Reading the interface of a nanobody designed against KptA

The starting design is a 115-residue nanobody (VHH) modelled against KptA, a putative RNA 2'-phosphotransferase from Nostoc. All structures and binding effects described here are computed, and none is measured.

Target sequence: MSDSRLVKISKYLSKYLRHTPDAIGIKLAPSGWVAVDELLTACAKNKFPISRQKLEAVVESNEKQRFSFDSTGTLIRANQGHSIKVDLQVSAQ

Starting nanobody: QVQLVESGGGLVQAGGSLRLSCAASGFTISNAFLAWYRQAPGKEREWVAAISSYRGITKYADSVKGRFTISRDNAKNTVYLQMNSLKPEDTAVYYCYVYDTGPYWGQGTQVTVSA

Co-folded model of the target and the binder:
């Protein structure tokens, strides 16, 4: 399996989920979450289409746990490294 | 035209079993993210179970682990939820969710578990 493709996707997602989400037209919730459908639609519009399957591969294979799906599998966020203001709720309610 | 049709709901006594089916048309489920959700009256919709699209990994909410099994039959293009040892708190409308190129929801099937 080629690591370079997954690394490219991970770097792309890090840029837009941590640093400049509005550059591809997504808006993060205050907790850092965005809908998977919103993210993947925005990526495709910006000439970087990512399938749901590849998104899952990046999230699962990432040794540093850079990304998480929520419990439903419909929301995604970066777990750390944001340069924009987010409130990463670490205690479950 | 994409359609998801749930079936298999109904009234069952506590301790009983039901199998829900979700037949898909207009796309193939074999590479899709597959899930079941439920919504009880006056409550938020909650996730119940999923099959991941990448490796086909099954996951379950803590409240249903060991009692419910999500599965799929690619030949019939259908997702299932086997519900065993049903409890009154499992009473809800159950919704099929499928994501291939976008999200699709079924219209729901009612499950009612009497004491």
């Amino acid at each position: 399996m080629s690591d370079s493709r997954l690394v490219k996707i991970s770097k792309y997602l890090s840029k837009y989920l941590r640093h400049t989400p509005d550059a591809i037209g997504i808006k993060l919730a205050p907790s850092g979450w965005v809908a998977v459908d919103e993210l993947l639609t925005a990526c495709a519009k910006n000439k970087f289409p990512i399938s749901r399957q590849k998104l899952e591969a990046v999230v699962e294979s990432n040794e540093k746990q850079r990304f998480s799906f929520d419990s439903t599998g419909t929301l995604i966020r970066a777990n750390q490294g944001h340069s924009i203001k987010v409130d990463l709720q670490v205690s479950a309610q | 035209q994409v359609q998801l049709v749930e079936s298999g709901g109904g009234l069952v006594q506590a301790g009983g079993s039901l199998r829900l089916s979700c037949a898909a048309s207009g796309f193939t489920i074999s590479n899709a993210f597959l899930a079941w959700y439920r919504q009880a009256p006056g409550k938020e919709r909650e996730w119940v179970a999923a099959i991941s699209s990448y490796r086909g990994i099954t996951k379950y909410a803590d409240s249903v682990k060991g009692r419910f099994t999500i599965s799929r039959d690619n030949a019939k293009n259908t997702v299932y939820l086997q519900m065993n040892s049903l409890k009154p708190e499992d009473t809800a409308v159950y919704y099929c969710y499928v994501y291939d190129t976008g999200p699709y929801w079924g219209q729901g099937t009612q499950v009612t578990v009497s004491a």

Residues are numbered sequentially along each chain, without an antibody numbering scheme. The nanobody sits across helical residues and a neighbouring loop of the target. Its CDR1 residue F33 lies against target R52 and G73, while CDR2 residues S53, Y54 and R55 meet the helix bearing target Q53, E56, A57 and E60. In CDR3, Y97 touches target T74, and Y99 and P103 gather around target D37. Framework residues Y37 and W47 meet the target loop at T72.

Every mutation is in the binder. Each variant is made from, and compared with, the parent: the best design up to that point.

1. Y99F removes the hydroxyl from a CDR3 tyrosine that hydrogen-bonds to target D37 and lies against L40 and R52. Would swapping the parent for this variant improve predicted binding? Result: No, a setback. The model gives no reliable placement for the variant. Phenylalanine probably leaves a bulky ring beside the acidic D37 with no hydrogen bond to compensate.

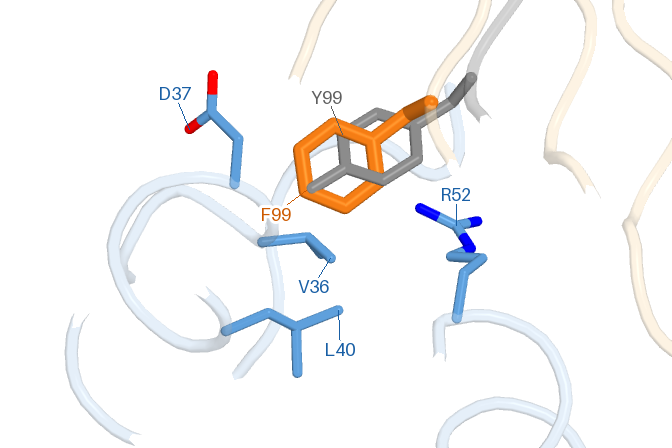
Y99F near target V36, D37, L40 and R52, with the old side chain gray, the new one orange and target residues blue. Each close-up shows one of several predicted models, with close polar atoms joined by dashes; the discussion ignores those that don't recur across predictions.

2. F33G strips away the CDR1 ring that rests on target R52 and G73. Is the predicted binding weaker or stronger? Result: Much weaker. No convincing complex emerges. Glycine likely leaves a gap where the ring lay, and may also loosen the binder's backbone.

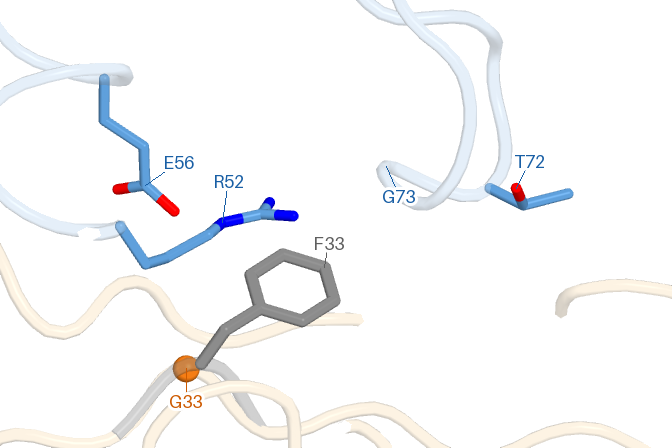
F33G laid onto the parent's pose, with target R52, E56, T72 and G73.

3. Y54K replaces a CDR2 tyrosine that covers target Q53, E56 and A57 and hydrogen-bonds to E56 through its backbone. Is the variant expected to be affinity-enhancing, affinity-reducing or neutral? Result: Strongly affinity-reducing, in the prediction. Its position on the target is uncertain. Lysine might seem suited to the nearby glutamates, but a flexible chain probably cannot replace a broad ring lying on the helix.

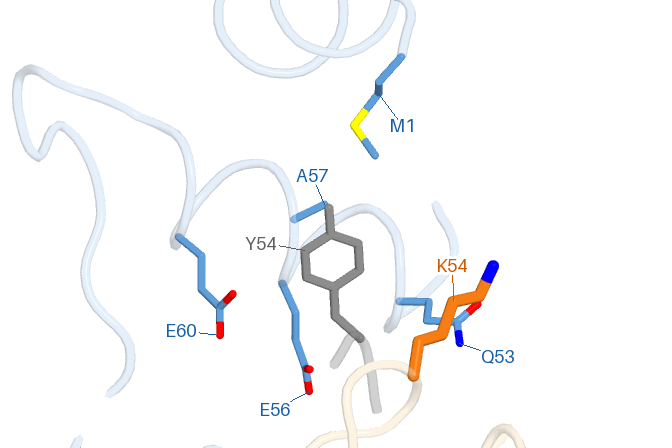
Y54K laid onto the parent's pose, with target Q53, E56, A57 and E60.

4. F33Y/Y99F adds a hydroxyl to the ring beside target R52 and G73 and removes the one bonded to target D37. Is this predicted to strengthen or weaken binding? Result: Neither; predicted binding stays about the same. Y33 hydrogen-bonds to the backbone of target T72, F99 touches target D37 and L40, and binder D100 gains a backbone-to-backbone hydrogen bond with target R52. Since Y99F alone is a setback, F33Y appears to offset it.

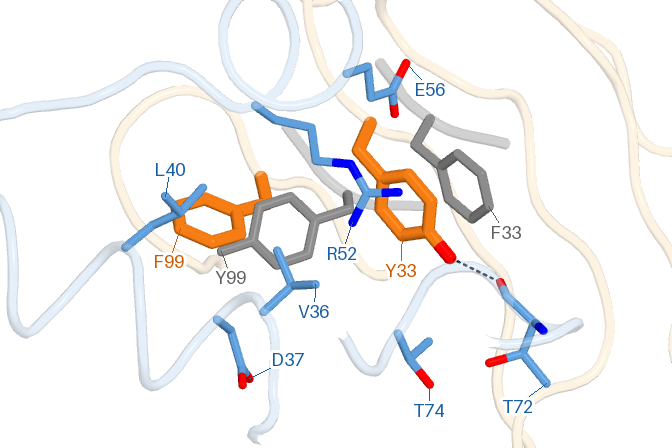
F33Y/Y99F with target D37, L40, R52 and T72.

5. F33Y alone adds the hydroxyl beside target R52 and G73 while keeping binder Y99. What does it do to predicted binding? Result: It strengthens it, and the variant becomes the parent. The ring stays against target R52 and the hydroxyl bonds to the backbone of T72. Tyrosine seems to suit this spot because it keeps the flat contact and adds a polar anchor.

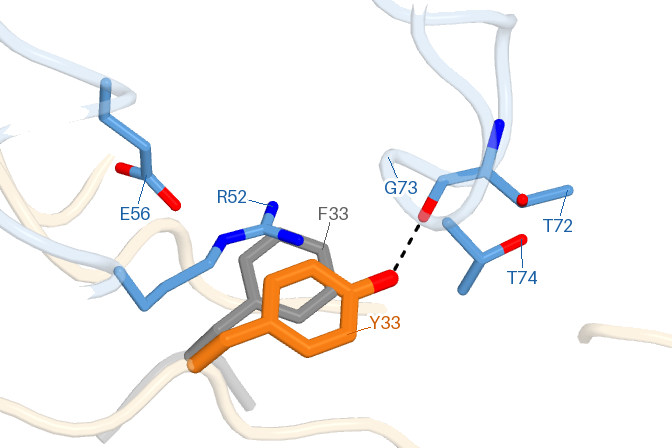
F33Y with target R52, T72, G73 and T74.

6. S52T/Y99M changes a CDR2 serine that only grazes target E56, along with the tyrosine that bonds to target D37 and contacts L40 and R52. How is this variant expected to bind compared with the parent? Result: It is predicted to bind more tightly, and both mutations carry forward. T52 remains marginal, while M99 contacts target D37, L40 and R52 without the hydrogen bond. Binder K59 now bonds to the backbone of target S71 and binder T101 touches target S51, although binder S53 loses hydrogen bonds to target Q53 and E56. Flexible methionine may fit better than a ring, but neither mutation is tested alone.

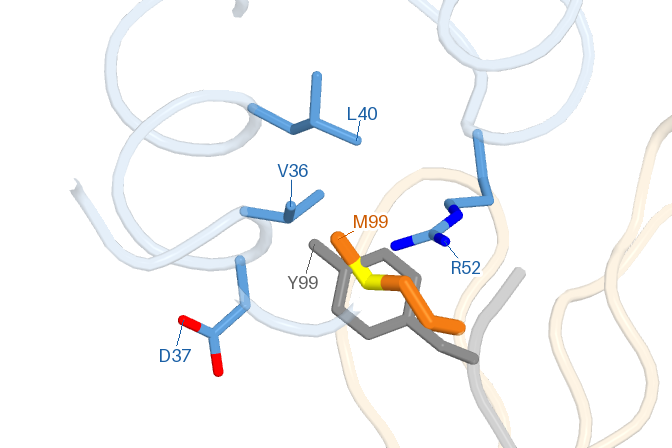
Y99M with target V36, D37, L40 and R52.

7. S53K lengthens a small CDR2 residue that sits against target R52 and Q53, its backbone bonded to E56. Would this variant improve on the parent's predicted binding? Result: No, a large setback. The model cannot settle on a binding arrangement. Lysine may be too long for the space, and it brings positive charge close to target R52.

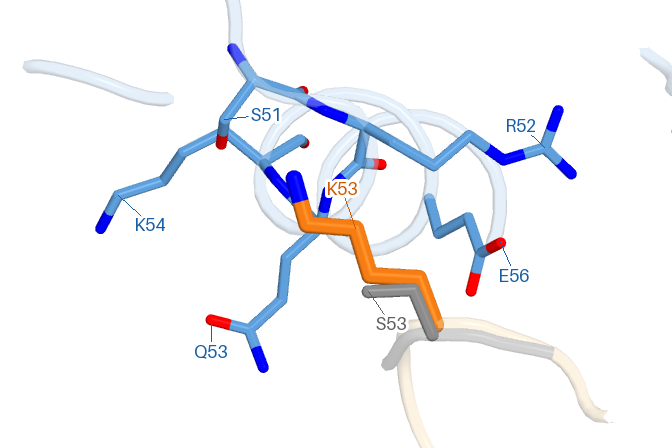
S53K laid onto the parent's pose, with target R52, Q53 and E56.

8. Y33F/D100P removes the hydroxyl bonded to target T72 and puts proline at a CDR3 position whose backbone pairs with that of target R52. Weaker or stronger, as modelled? Result: Far weaker. The variant has no dependable placement. Y33F undoes an earlier gain, and proline lacks an amide hydrogen and restricts the loop's shape, so either or both could be responsible.

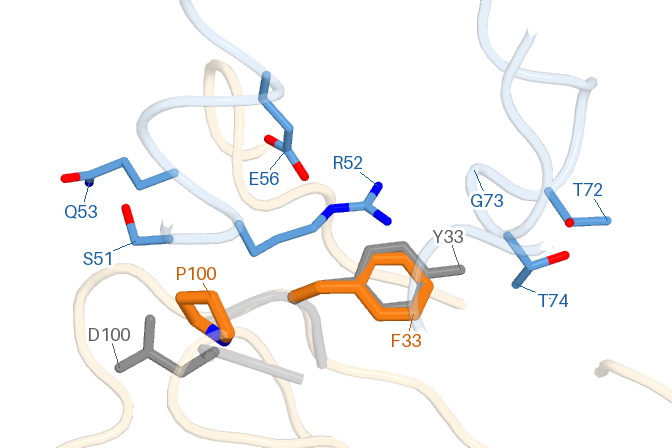
Y33F/D100P laid onto the parent's pose, with target S51, R52, T72 and G73.

9. P103Y replaces a CDR3 proline that touches target D37. Is the prediction affinity-enhancing, affinity-reducing or neutral? Result: Affinity-enhancing, as computed, so this becomes the parent. Y103 also lies against target D37, and the new hydrogen bonds appear elsewhere: binder Y97 to target D37, and the side chain of binder D100 to the backbone of target R52. The mutation may help by letting CDR3 settle into a better position.

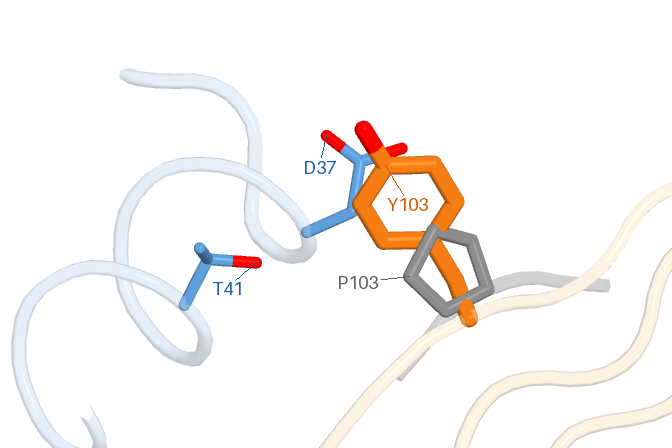
P103Y with target D37 and T41.

10. Y54R/D100N replaces the tyrosine spanning target Q53, E56, A57 and E60, and neutralizes the aspartate bonded to the backbone of target R52. Is it predicted to strengthen or weaken binding? Result: Predicted to weaken it greatly. No trustworthy complex is found. As with Y54K, a positive charge seems a poor substitute for the ring, though D100N may share the blame.

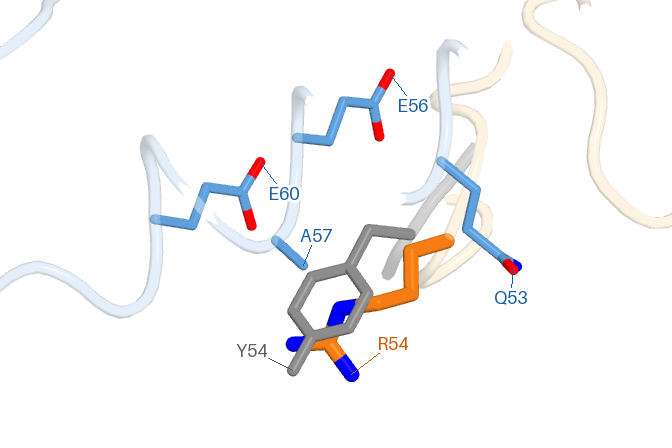
Y54R laid onto the parent's pose, with target Q53, E56, A57 and E60.

11. D100G removes the side chain from a residue that holds the backbone of target R52 through both its own backbone and its carboxylate. What does this do to modelled binding? Result: It weakens it sharply. The backbone pairing survives, but the side-chain bond goes, as do the contacts of binder M99 with target L40 and binder T101 with target S51. The aspartate probably steadies the surrounding loop, which glycine leaves more mobile.

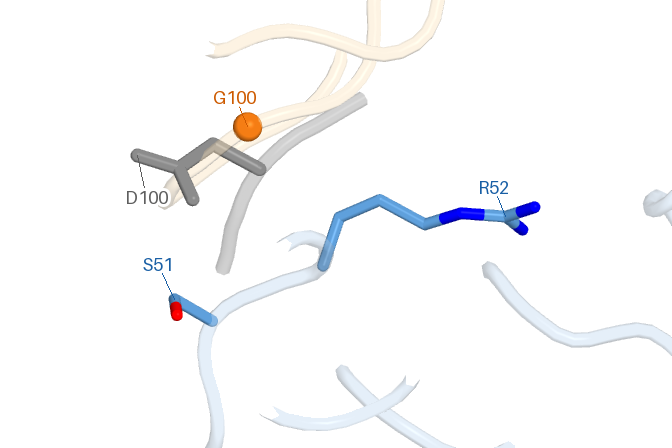
D100G with target S51 and R52.

12. M99S/Y103S shrinks the methionine contacting target V36, D37, L40 and R52 and the tyrosine against target D37. How should it bind relative to the parent? Result: It is predicted to bind much more weakly. Both serines hardly reach the target. Binder R55 loses contact with target E60, and binder D100 loses its side-chain bond to target R52. The patch apparently needs more bulk, though the mutations' separate costs are unknown.

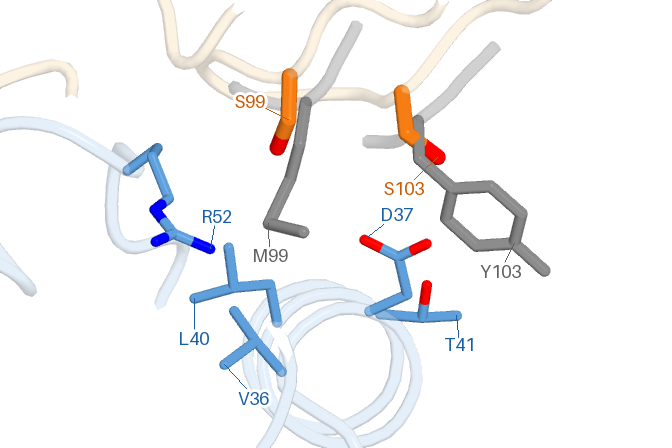
M99S/Y103S with target V36, D37, L40, T41 and R52.

13. M99F/Y103P puts a ring in place of the methionine by target V36, D37, L40 and R52, and restores proline in place of the tyrosine by D37. Would this swap improve predicted binding? Result: No, a major setback. F99 keeps those contacts except V36, while P103 makes no lasting contact. The hydrogen bonds from binder Y97 and D100 that arrived with P103Y disappear, consistent with Y103 organizing the loop. F99 may add to the loss.

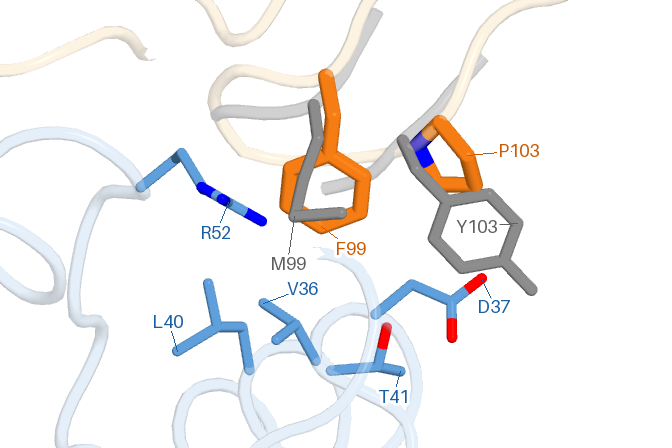
M99F/Y103P with target V36, D37, L40, T41 and R52.

14. Y33S shortens the residue that covers target R52, G73 and T74 and bonds to the backbone of T72. Is predicted binding weaker or stronger? Result: Much weaker. The model cannot place the variant with confidence. Serine keeps a hydroxyl but probably cannot reach T72 or fill the ring's space, echoing F33G.

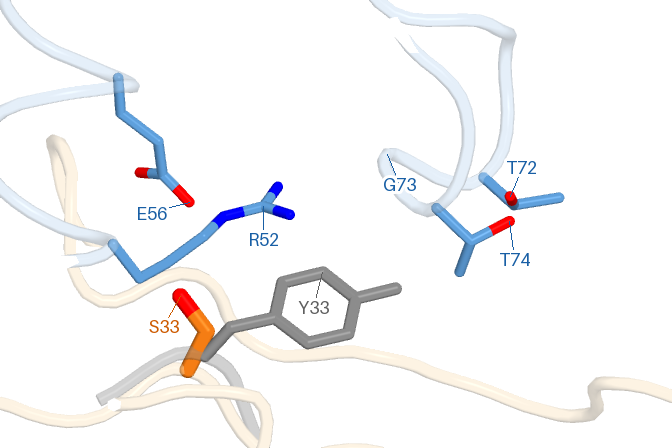
Y33S laid onto the parent's pose, with target R52, T72, G73 and T74.

15. Y97F removes the CDR3 hydroxyl that hydrogen-bonds to target D37. Is the expected effect affinity-enhancing, affinity-reducing or neutral? Result: Markedly affinity-reducing, by prediction. F97 has no persistent contact with the target. Binder Y33 also loses target T74, and binder M99 loses target L40 and R52, suggesting that this hydroxyl helps hold the wider interface in position.

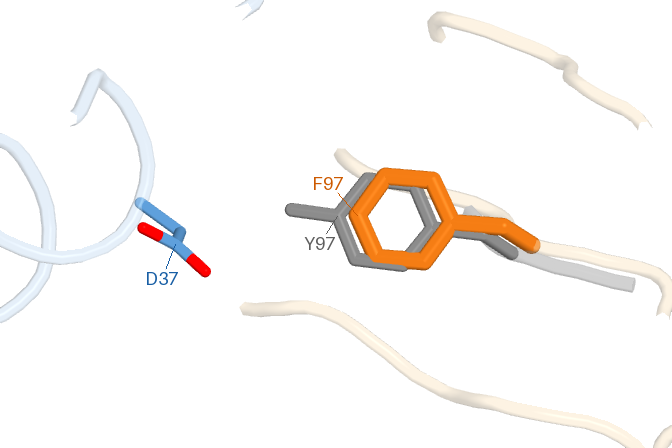
Y97F with target D37.

16. Y54I/Y103F puts a branched aliphatic side chain where tyrosine covers target Q53, E56, A57 and E60, and removes the hydroxyl from the ring beside target D37. Is it predicted to strengthen or weaken binding? Result: Predicted to weaken it substantially. No reliable arrangement results. Isoleucine may cover the helix poorly, in keeping with the other replacements of Y54, but the effect of Y103F cannot be separated.

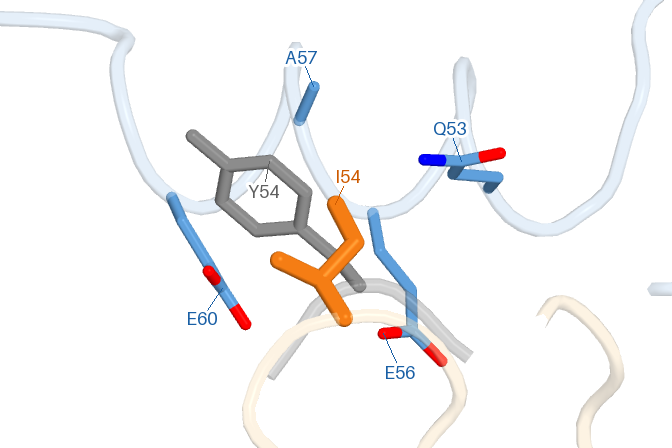
Y54I with target Q53, E56, A57 and E60.

17. M99Y/T101N restores tyrosine at the position touching target V36, D37, L40 and R52, and changes the CDR3 threonine resting on target S51. What does it do to predicted binding? Result: It weakens it severely. The placement is uncertain, so contacts cannot explain the loss. Earlier parents accommodate Y99, so either the altered loop no longer suits it or N101 is disruptive.

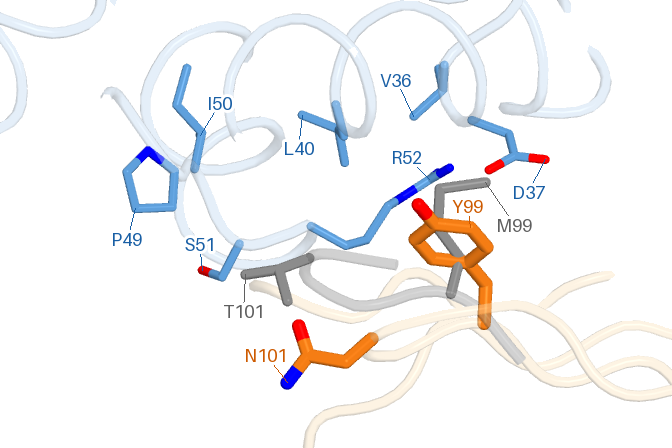
M99Y/T101N with target D37, L40, S51 and R52.

The best design overall is variant 9, carrying F33Y/S52T/Y99M/P103Y. It is predicted to bind far better than the starting nanobody, and its interface is modelled with confidence.

Final nanobody: QVQLVESGGGLVQAGGSLRLSCAASGFTISNAYLAWYRQAPGKEREWVAAITSYRGITKYADSVKGRFTISRDNAKNTVYLQMNSLKPEDTAVYYCYVMDTGYYWGQGTQVTVSA

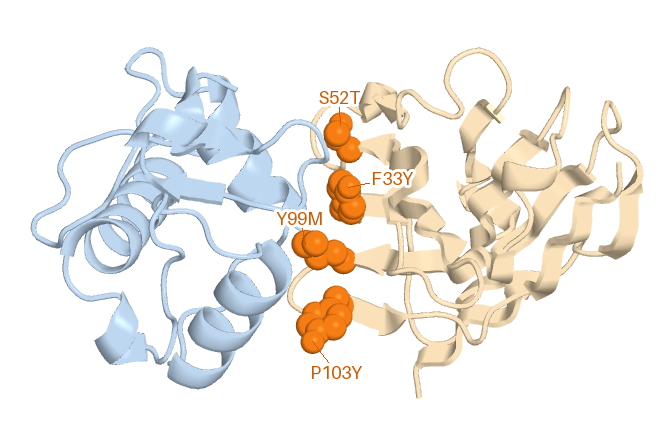
The final complex, with the target pale blue, the binder pale orange and side chains that differ from the start as orange spheres.

Against this target, the predictions favor aromatic cover combined with well-placed hydrogen bonds. Binder position 33 does best as tyrosine, its ring against target R52 and its hydroxyl reaching the backbone of T72. Position 54 favors tyrosine along the target helix from Q53 to E60, with a small serine beside it at 53. Around target D37, the preferred set is Y97 as hydrogen-bond donor, Y103 as a large neighbour, and M99 reaching target V36 and L40, although methionine's gain is seen only together with S52T. Binder D100 appears to secure CDR3 to the backbone of target R52.

The predictions argue against shrinking binder positions 33 or 100, removing the hydroxyl at 97, or shrinking 99 and 103 together. They also disfavor lysine at 53 or 54: nearby acidic residues on the target are not reason enough to trade a well-fitting side chain for a positive charge.